Engineer: The target is a UspA domain-containing protein from Pseudonocardiaceae, possibly just one domain of it. Its sequence is: MILVGVDGSPASRKALRWALTQAVRTGDRVEAMMAWLHEPEFVVASSLGVHPHADTPGRRHPARELHAIVSDVRATVPDAPRVTEVTIIGDAATTLTQAARQADLLVIGTNGNSRLPEVLLGSVATNCLRHATCPIVVVPPDTR

The starting design is a 74-residue minibinder: SVDAVLRFREEGKPDVEVTLAPGETTSQVSKGVRQTATFIEDKELGIYIVVFTKSAADPDAPFPATVDLRLVRN

In silico complex, binder last:
């Protein structure tokens, strides 16, 4: 199983596209995970792997956002496998590292929406490298 | 061309900086853990990736060093 950290950034979309392309070749299952630092009254039961509210008050729809990203990226990959979509309330590095214990590969983008010509690892990637037990693929943003 | 510059930081040791061209690999051993990084250009997707792996007798041993990564255009 390939685990992908998704935050909607260009780098995270590329990470998901790379993972899907690999999964077409290998037959691995793909899971896309988005962590949210939201107040609980706006997001319900995401820790159960179920998204009970598509129209939760507060103008954010984490499951809809993740599904839209996954759908967009899958459309760019011929024969893209189905993706298990998970939203979790929590710190991104903590949630990804814990989920990666059950993964064969963790795939993450760096620096979110950075436009710098040189790219440093973001705090999420740095913490995943410190704590993860599986191989990690890091996808930097474009070098433009 | 693009290279990856990796800075490995481990408490109690000097930082180690390595520059990798596409296809190149570096390894370091510390605390019984081999930490490996490989820089790859995926030409089909037009992206760069860095793959970090580790090998140890204890499969739960953490990566001994943290890494700063930057891409450098020549």
């Amino acid at each position: 199983m390939i685990l992908v950290g998704v935050d909607g950034s260009p780098a995270s979309r590329k990470a998901l596209r790379w993972a899907l392309t690999q999964a077409v070749r290998t037959g691995d299952r793909v899971e896309a995970m988005m962590a949210w630092l939201h107040e609980p009254e706006f997001v319900v039961a995401s820790s159960l792997g179920v998204h009970p509210h598509a129209d939760t008050p507060g103008r954010r729809h984490p499951a809809r956002e993740l599904h839209a990203i996954v759908s967009d990226v899958r459309a760019t990959v011929p024969d893209a496998p189905r993706v298990t979509e998970v939203t979790i309330i929590g710190d991104a590095a903590t949630t990804l590292t814990q989920a990666a214990r059950q993964a064969d590969l963790l795939v993450i983008g760096t620096n979110g929406n950075s436009r710098l010509p040189e790219v440093l690892l973001g705090s999420v990637a740095t913490n995943c490298l410190r704590h993860a037990t599986c191989p990690i693929v890091v996808v930097p943003p474009d070098t433009r | 061309s693009v290279d990856a510059v990796l800075r490995f930081r481990e408490e109690g040791k000097p930082d180690v900086e390595v520059t990798l061209a596409p296809g190149e690999t570096t390894s370091q051993v510390s605390k019984g853990v081999r930490q490996t990084a490989t820089f790859i250009e995926d030409k089909e997707l037009g992206i760069y990736i860095v793959v970090f792996t580790k090998s140890a007798a204890d499969p739960d041993a953490p990566f001994p060093a943290t890494v700063d990564l930057r891409l450098v255009r020549n």

Where does it sit?

Analyst: Along the target strand running from Ile136 to Val139, which pairs with the binder's fifth strand. The site also includes the target helices bearing Trp18 and Leu129, and the loops around Leu121 and Pro140. All structures and outcomes here are computed, with binding judged from how the predicted interfaces score.

Engineer: The first mutant has F52I, in that fifth strand. How does it do?

Analyst: It scores far below the starting design. The binder's Phe52 packs against the target's Leu129 and Val138. Isoleucine keeps Leu129 and the backbone hydrogen bond to the target's Ile136, but loses Val138. New packing by the binder's Phe63 and Val67 does not compensate, which suggests the ring fills this space better.

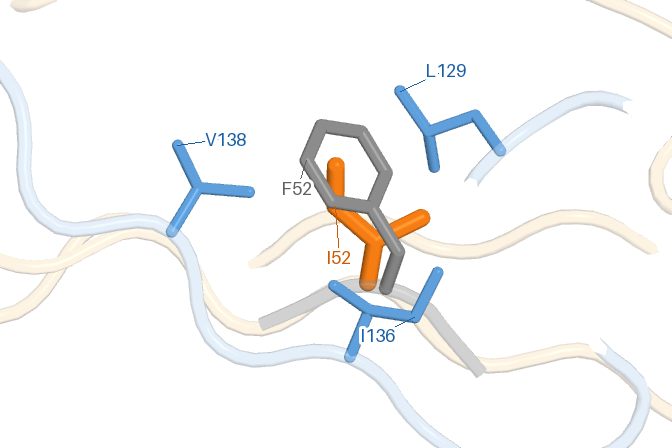
F52I beside target Leu129, Ile136 and Val138, with the old side chain gray, the new one orange and target residues blue. Throughout, dashed lines are the polar contacts of just the one model drawn; the discussion ignores those that don't recur across predictions.

Engineer: What about the loop changes E44D, I47Y and F63Y together?

Analyst: Predicted affinity is about level, so the starting design remains the running best. Binder position 44 has no steady contact either way. Tyr47 keeps the target's Trp18 and adds Lys14 and Val139. Tyr63 trades the target's Leu129 for packing on Ile136 and a hydrogen bond to the Cys134 backbone. The extra contacts bring no net gain.

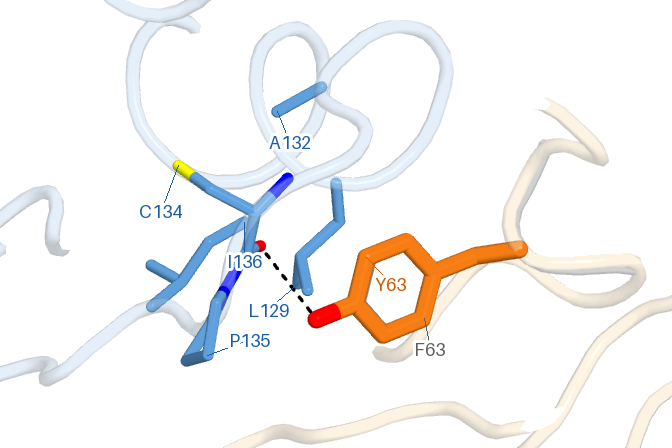
F63Y near target Leu129, Cys134 and Ile136.

Engineer: How does a mutant with F52V, T66V and R73L fare?

Analyst: It is far inferior by the score. The model cannot place this binder with confidence, so there are no new contacts to read. The original residues met the target's Leu129 and Val138, Arg130, and Thr143, respectively. Shrinking the binder's Phe52 is a plausible cause, though the changes cannot be separated.

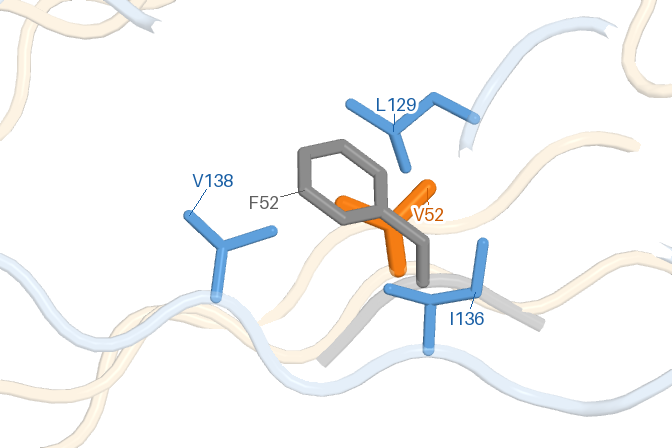
F52V with target Leu129, Ile136 and Val138.

Engineer: And F52M with P59T and L71M?

Analyst: Predicted affinity falls sharply. The binder's Met52 holds the target's Leu129 but loses Val138, as isoleucine did. Met71 keeps leucine's packing on the target's Pro140 and Thr143, and position 59 only grazes the target's Thr133 either way. The contacts point toward position 52 without isolating it.

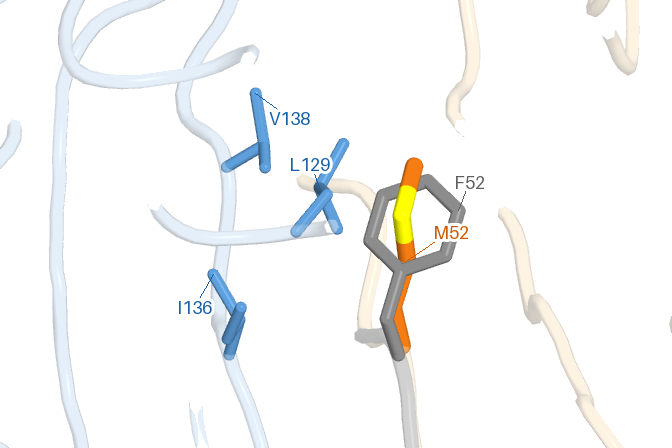
F52M beside target Leu129, Ile136 and Val138.

Engineer: What happens with V2L, V16T and L71A?

Analyst: They are predicted to impair binding severely. In the binder's sixth strand, Leu71 lies against the target's Pro140 and Thr143, whereas alanine makes no steady contact. Position 2 still just brushes Thr143, and position 16 stays clear of the target. The lost packing is the likeliest cause, although the other changes could affect the binder's fold.

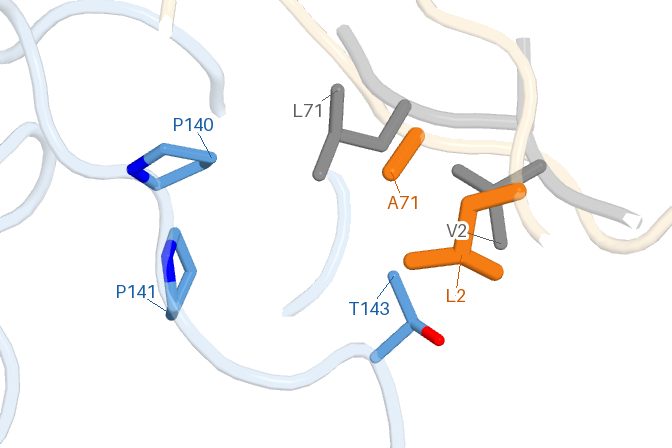
L71A and V2L near target Pro140, Pro141 and Thr143.

Engineer: Next is Y48L, V67A and L69A. What is the outcome?

Analyst: This mutant scores well below the running best. The binder's Ala69 still packs on the target's Leu121, but the backbone hydrogen bond to Leu120 is gone. Positions 48 and 67 touch only lightly before and after, and the binder's Phe63 gains the target's Ile136. Alanine favors strands less than valine or leucine, so the sixth strand may be loosened.

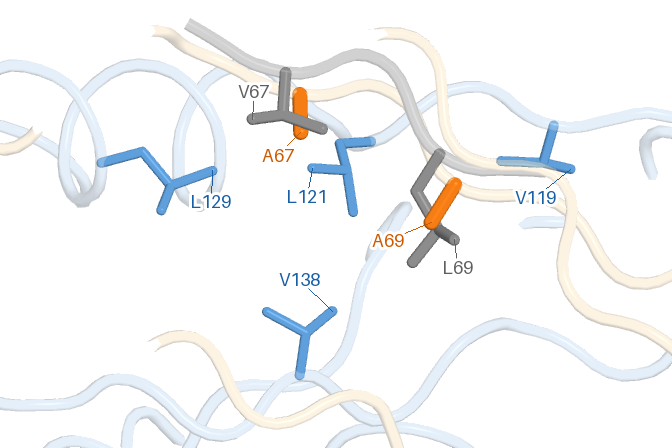
L69A and V67A near target Val119, Leu121, Leu129 and Val138.

Engineer: What does L71S do alone?

Analyst: It is predicted to destabilize the complex greatly. Serine gives up the packing on the target's Pro140 and Thr143 and merely skims Asp142. This isolates binder position 71, and suggests that a small polar side chain cannot replace leucine's nonpolar bulk against the proline ring.

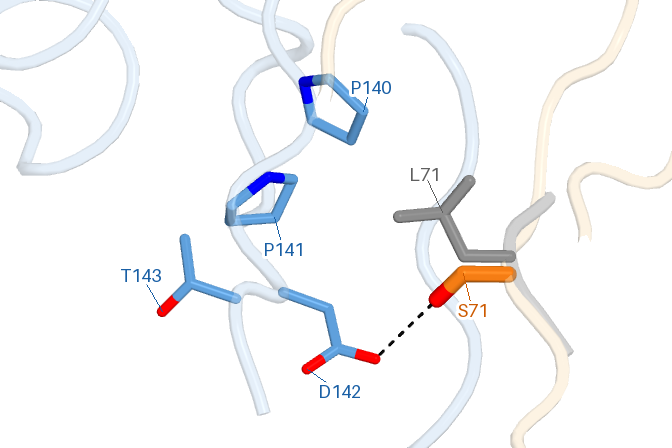
L71S beside target Pro140, Asp142 and Thr143.

Engineer: And F52L alone?

Analyst: Predicted affinity falls steeply. The binder's Leu52 retains the target's Leu129 and the backbone bond to Ile136, but no longer packs on Val138. Leucine and isoleucine branch differently yet share the outcome, so the missing ring probably matters more than the branching.

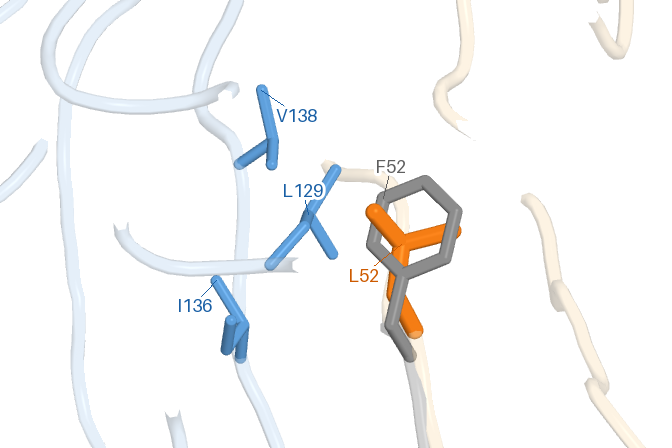
F52L with target Leu129, Ile136 and Val138.

Engineer: Suppose F52L comes with Y48W and D60Q?

Analyst: That mutant is also far inferior by the score. The binder's Leu52 again misses the target's Val138. Trp48, like tyrosine, only brushes the target from Val138 to Pro140, and Gln60 is as marginal at the target's Thr133 as aspartate. Neither supplies a replacement contact.

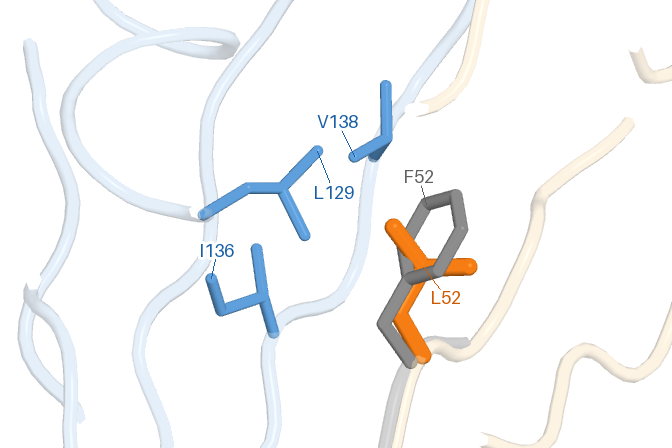
F52L near target Leu129, Ile136 and Val138.

Engineer: How about D3T, in the first strand?

Analyst: The score is essentially unchanged, and the change is not kept. Neither aspartate nor threonine at binder position 3 makes steady contact with the target, which fits a neutral result.

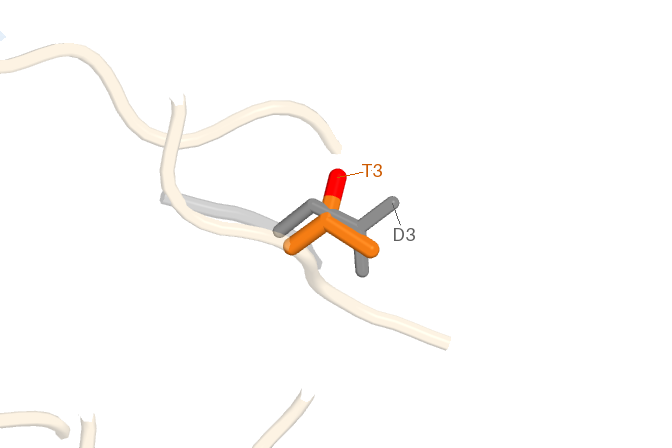
D3T, with no target residue close enough to be drawn.

Engineer: What about R73L, near the end of the chain?

Analyst: It is predicted to improve binding and becomes the running best. The binder's Arg73 hydrogen-bonds to the target's Thr143, which leucine hardly touches. Elsewhere, the binder's Phe63 exchanges packing on the target's Leu129 for a backbone hydrogen bond with Arg130. The local contacts do not explain the gain, though a small shift in the pose might.

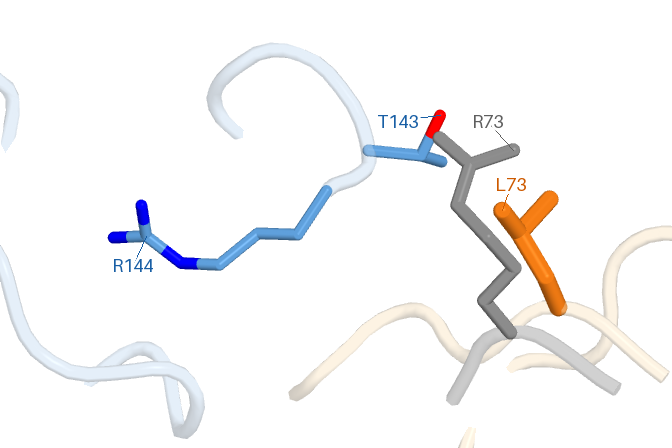
R73L beside target Thr143 and Arg144.

Engineer: On top of that, what do L45G, F52L and V67E give?

Analyst: A large fall in predicted affinity. The binder's Gly45 loses leucine's packing on the target's Trp18 and Thr21. Leu52 keeps the target's Leu129 but loses both Val138 and the backbone bond to Ile136. Glu67 gives up valine's contact with the target's Leu121. Nonpolar packing is stripped from separate parts of the site, and each loss may contribute.

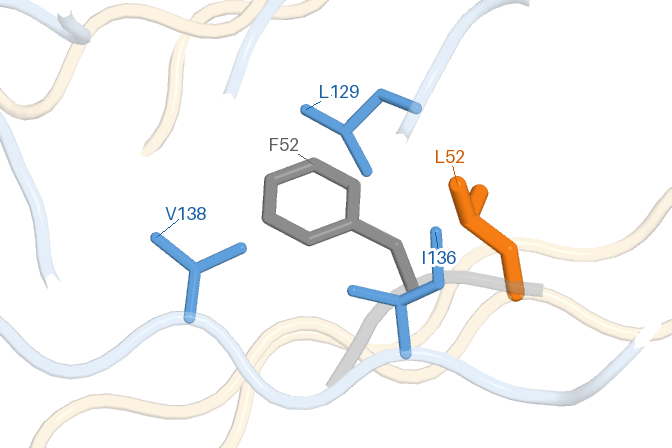
F52L with target Leu129, Ile136 and Val138.

Engineer: And I49P and T53V, with L73R restoring the arginine?

Analyst: This mutant scores above the running best and replaces it. The binder's Pro49 keeps the target's Trp18 but drops Val137. Val53 packs on the target's Pro135 as threonine did, and Arg73 only grazes Thr143. The binder's Val67 gains the target's Leu129, while Asp42 loses its hydrogen bond to Trp18. Proline may stiffen the loop before the pairing strand, and valine may suit a proline neighbor better than a hydroxyl does, but no change is isolated.

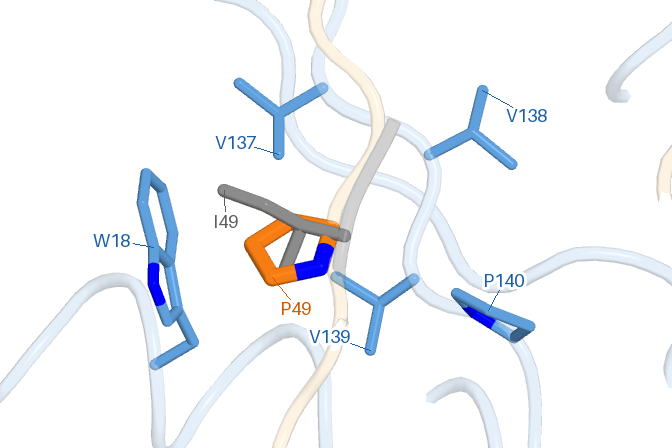
I49P near target Trp18, Val137 and Val139.

Engineer: From that design, what does the loop change D42L do?

Analyst: Predicted affinity falls. The binder's Asp42 lightly touches the target's Trp18 and Gln22, and leucine only skims Trp18. The binder's Leu45 comes off Trp18, and its Lys54 stops packing on the target's Arg130 and His131. New hydrogen bonds, from binder Gly46 to target Lys14 and from Lys54 to the Arg130 backbone, do not offset this. Aspartate may help shape the loop.

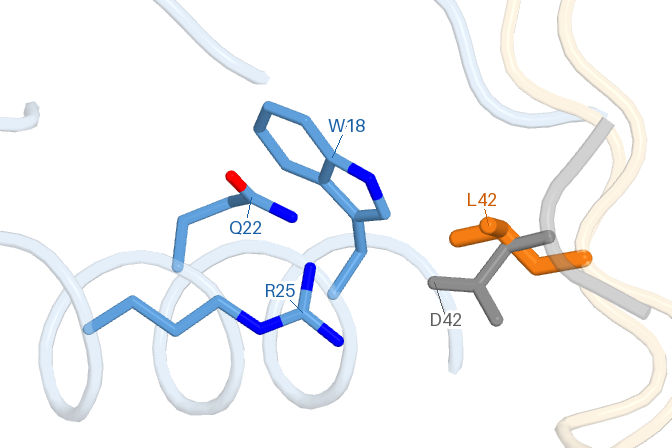
D42L beside target Trp18, Gln22 and Arg25.

Engineer: What comes of Q35F, L45E and F52M?

Analyst: They are predicted to destabilize the complex substantially. The binder's Phe35 cannot make glutamine's hydrogen bond to the backbone of the target's Leu129. Glu45 swaps packing on the target's Trp18 and Thr21 for a salt bridge with Arg17, and the binder's Lys54 and Pro62 rearrange around the target's Arg130. Met52 keeps both Leu129 and Val138 here, so reaching Val138 is not enough to rescue this combination.

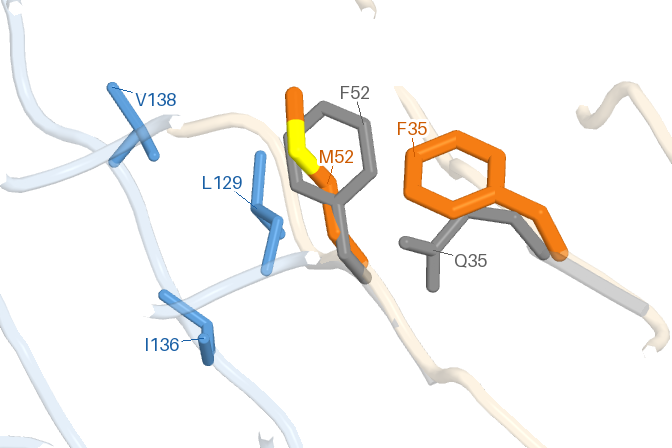
F52M and Q35F near target Leu129, Ile136 and Val138.

Engineer: How do L45F, V53G and R73L compare?

Analyst: They score far below the running best. The binder's Phe45 keeps the target's Thr21 and gains a backbone hydrogen bond to Arg17, but loses Trp18. Gly53 has no side chain to lay on the target's Pro135 and may weaken the pairing strand. Leu73 makes no steady contact, and the binder's Lys54 and Pro62 shift again. Since R73L scored favorably alone, the other changes are the likelier causes.

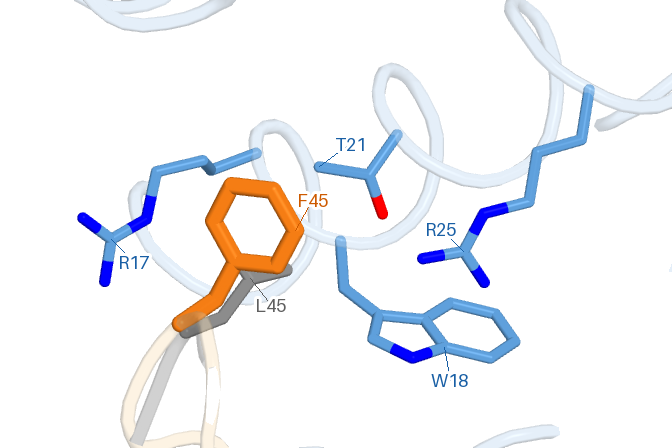
L45F beside target Arg17, Trp18 and Thr21.

Engineer: What about D60Q, P64V and L69K?

Analyst: Binding is predicted to be badly impaired. In the running best, the binder's Asp60 forms a salt bridge with the target's Arg101, which neutral glutamine loses. Val64 drops proline's light touch on the target's Arg130. Leu69 now packs on the target's Pro140, whereas lysine lies against Glu118. The binder's Gln35 and Lys54 also lose contacts while Phe63 regains the target's Leu129, suggesting a wider shift in the pose.

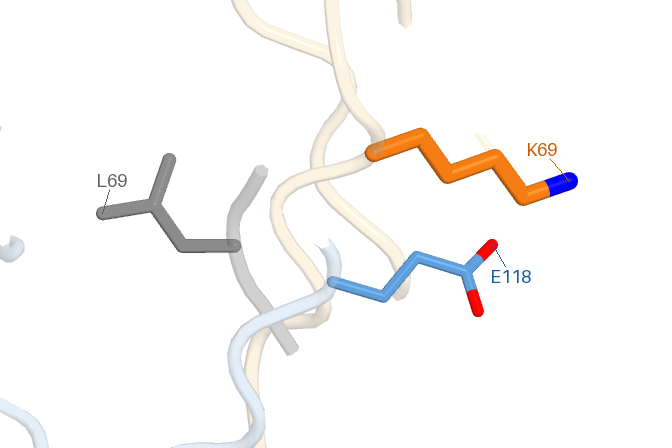
L69K near target Glu118, with the old binder laid onto the new pose.

Engineer: And E44Q, P49W and T66H?

Analyst: Predicted affinity holds about steady, so the running best stays. The binder's Trp49 covers the target's Trp18 and Val137, but Leu45 and Ile47 lose their packing on the Trp18 helix. His66 replaces a hydrogen bond to the target's Arg130 with packing on Thr126 and Arg130. Gln44 stays out of contact, and the binder's Asp42 gains a salt bridge with the target's Arg25. Gains and losses seem to cancel.

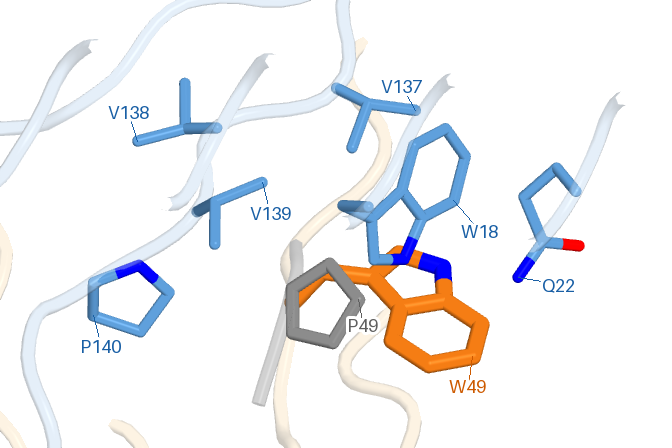
P49W near target Trp18, Gln22 and Val137.

Engineer: What does V51P do, within the fifth strand?

Analyst: It is about equal by the score and is not carried forward. Proline packs on the target's Val137 as valine does, though the binder's Val67 loses the target's Leu129. Proline often disrupts strands because it lacks a backbone NH. Here the bonds to the target come from binder positions 50 and 52, which may be why it is tolerated.

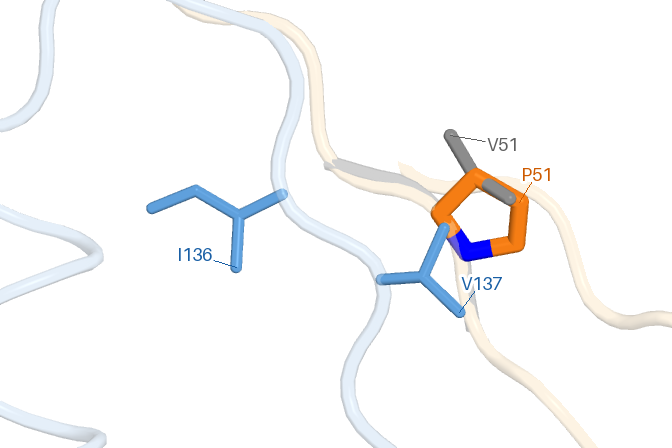
V51P beside target Ile136 and Val137.

Engineer: Which design is best overall?

Analyst: The mutant made by I49P, T53V and L73R. With the arginine restored, it differs from the start only at positions 49 and 53, yet it scores far above it and has a confidently predicted interface. Its sequence is: SVDAVLRFREEGKPDVEVTLAPGETTSQVSKGVRQTATFIEDKELGIYPVVFVKSAADPDAPFPATVDLRLVRN

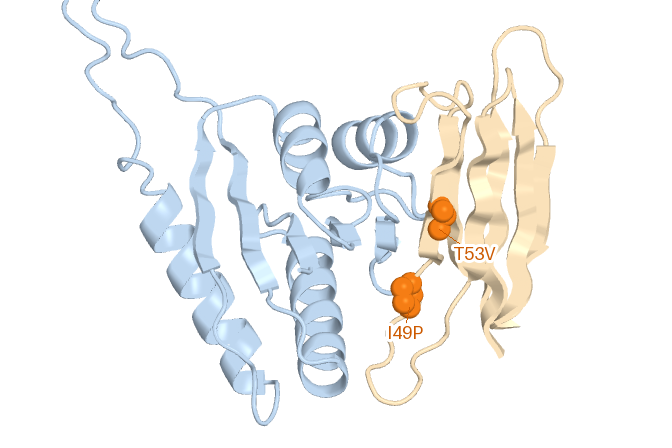
The whole final complex, with the target pale blue, the binder pale orange and the side chains that differ from the start as orange spheres.

Engineer: So what does this target want from a binder?

Analyst: The predictions favor a strand paired with the target's Ile136 and Val138 through the backbone of binder positions 52 and 50, with nonpolar packing around it. The clearest preferences are phenylalanine at 52, against the target's Leu129 and Val138, and a sizable nonpolar residue such as leucine at 71, against Pro140 and Thr143. Proline at 49 and valine at 53 are favored as a pair, and either valine or proline suits 51.

With less certainty, because they changed only in groups, the predictions favor leucine at binder positions 45 and 69, glutamine at 35 for the target's Leu129 backbone, and aspartate at 60 for its Arg101. They argue against aliphatic replacements for the binder's Phe52, small side chains at 71 and leucine at 42. Combinations that put glycine or new charges where nonpolar residues pack also score poorly, and added contacts elsewhere do not reliably make up the loss.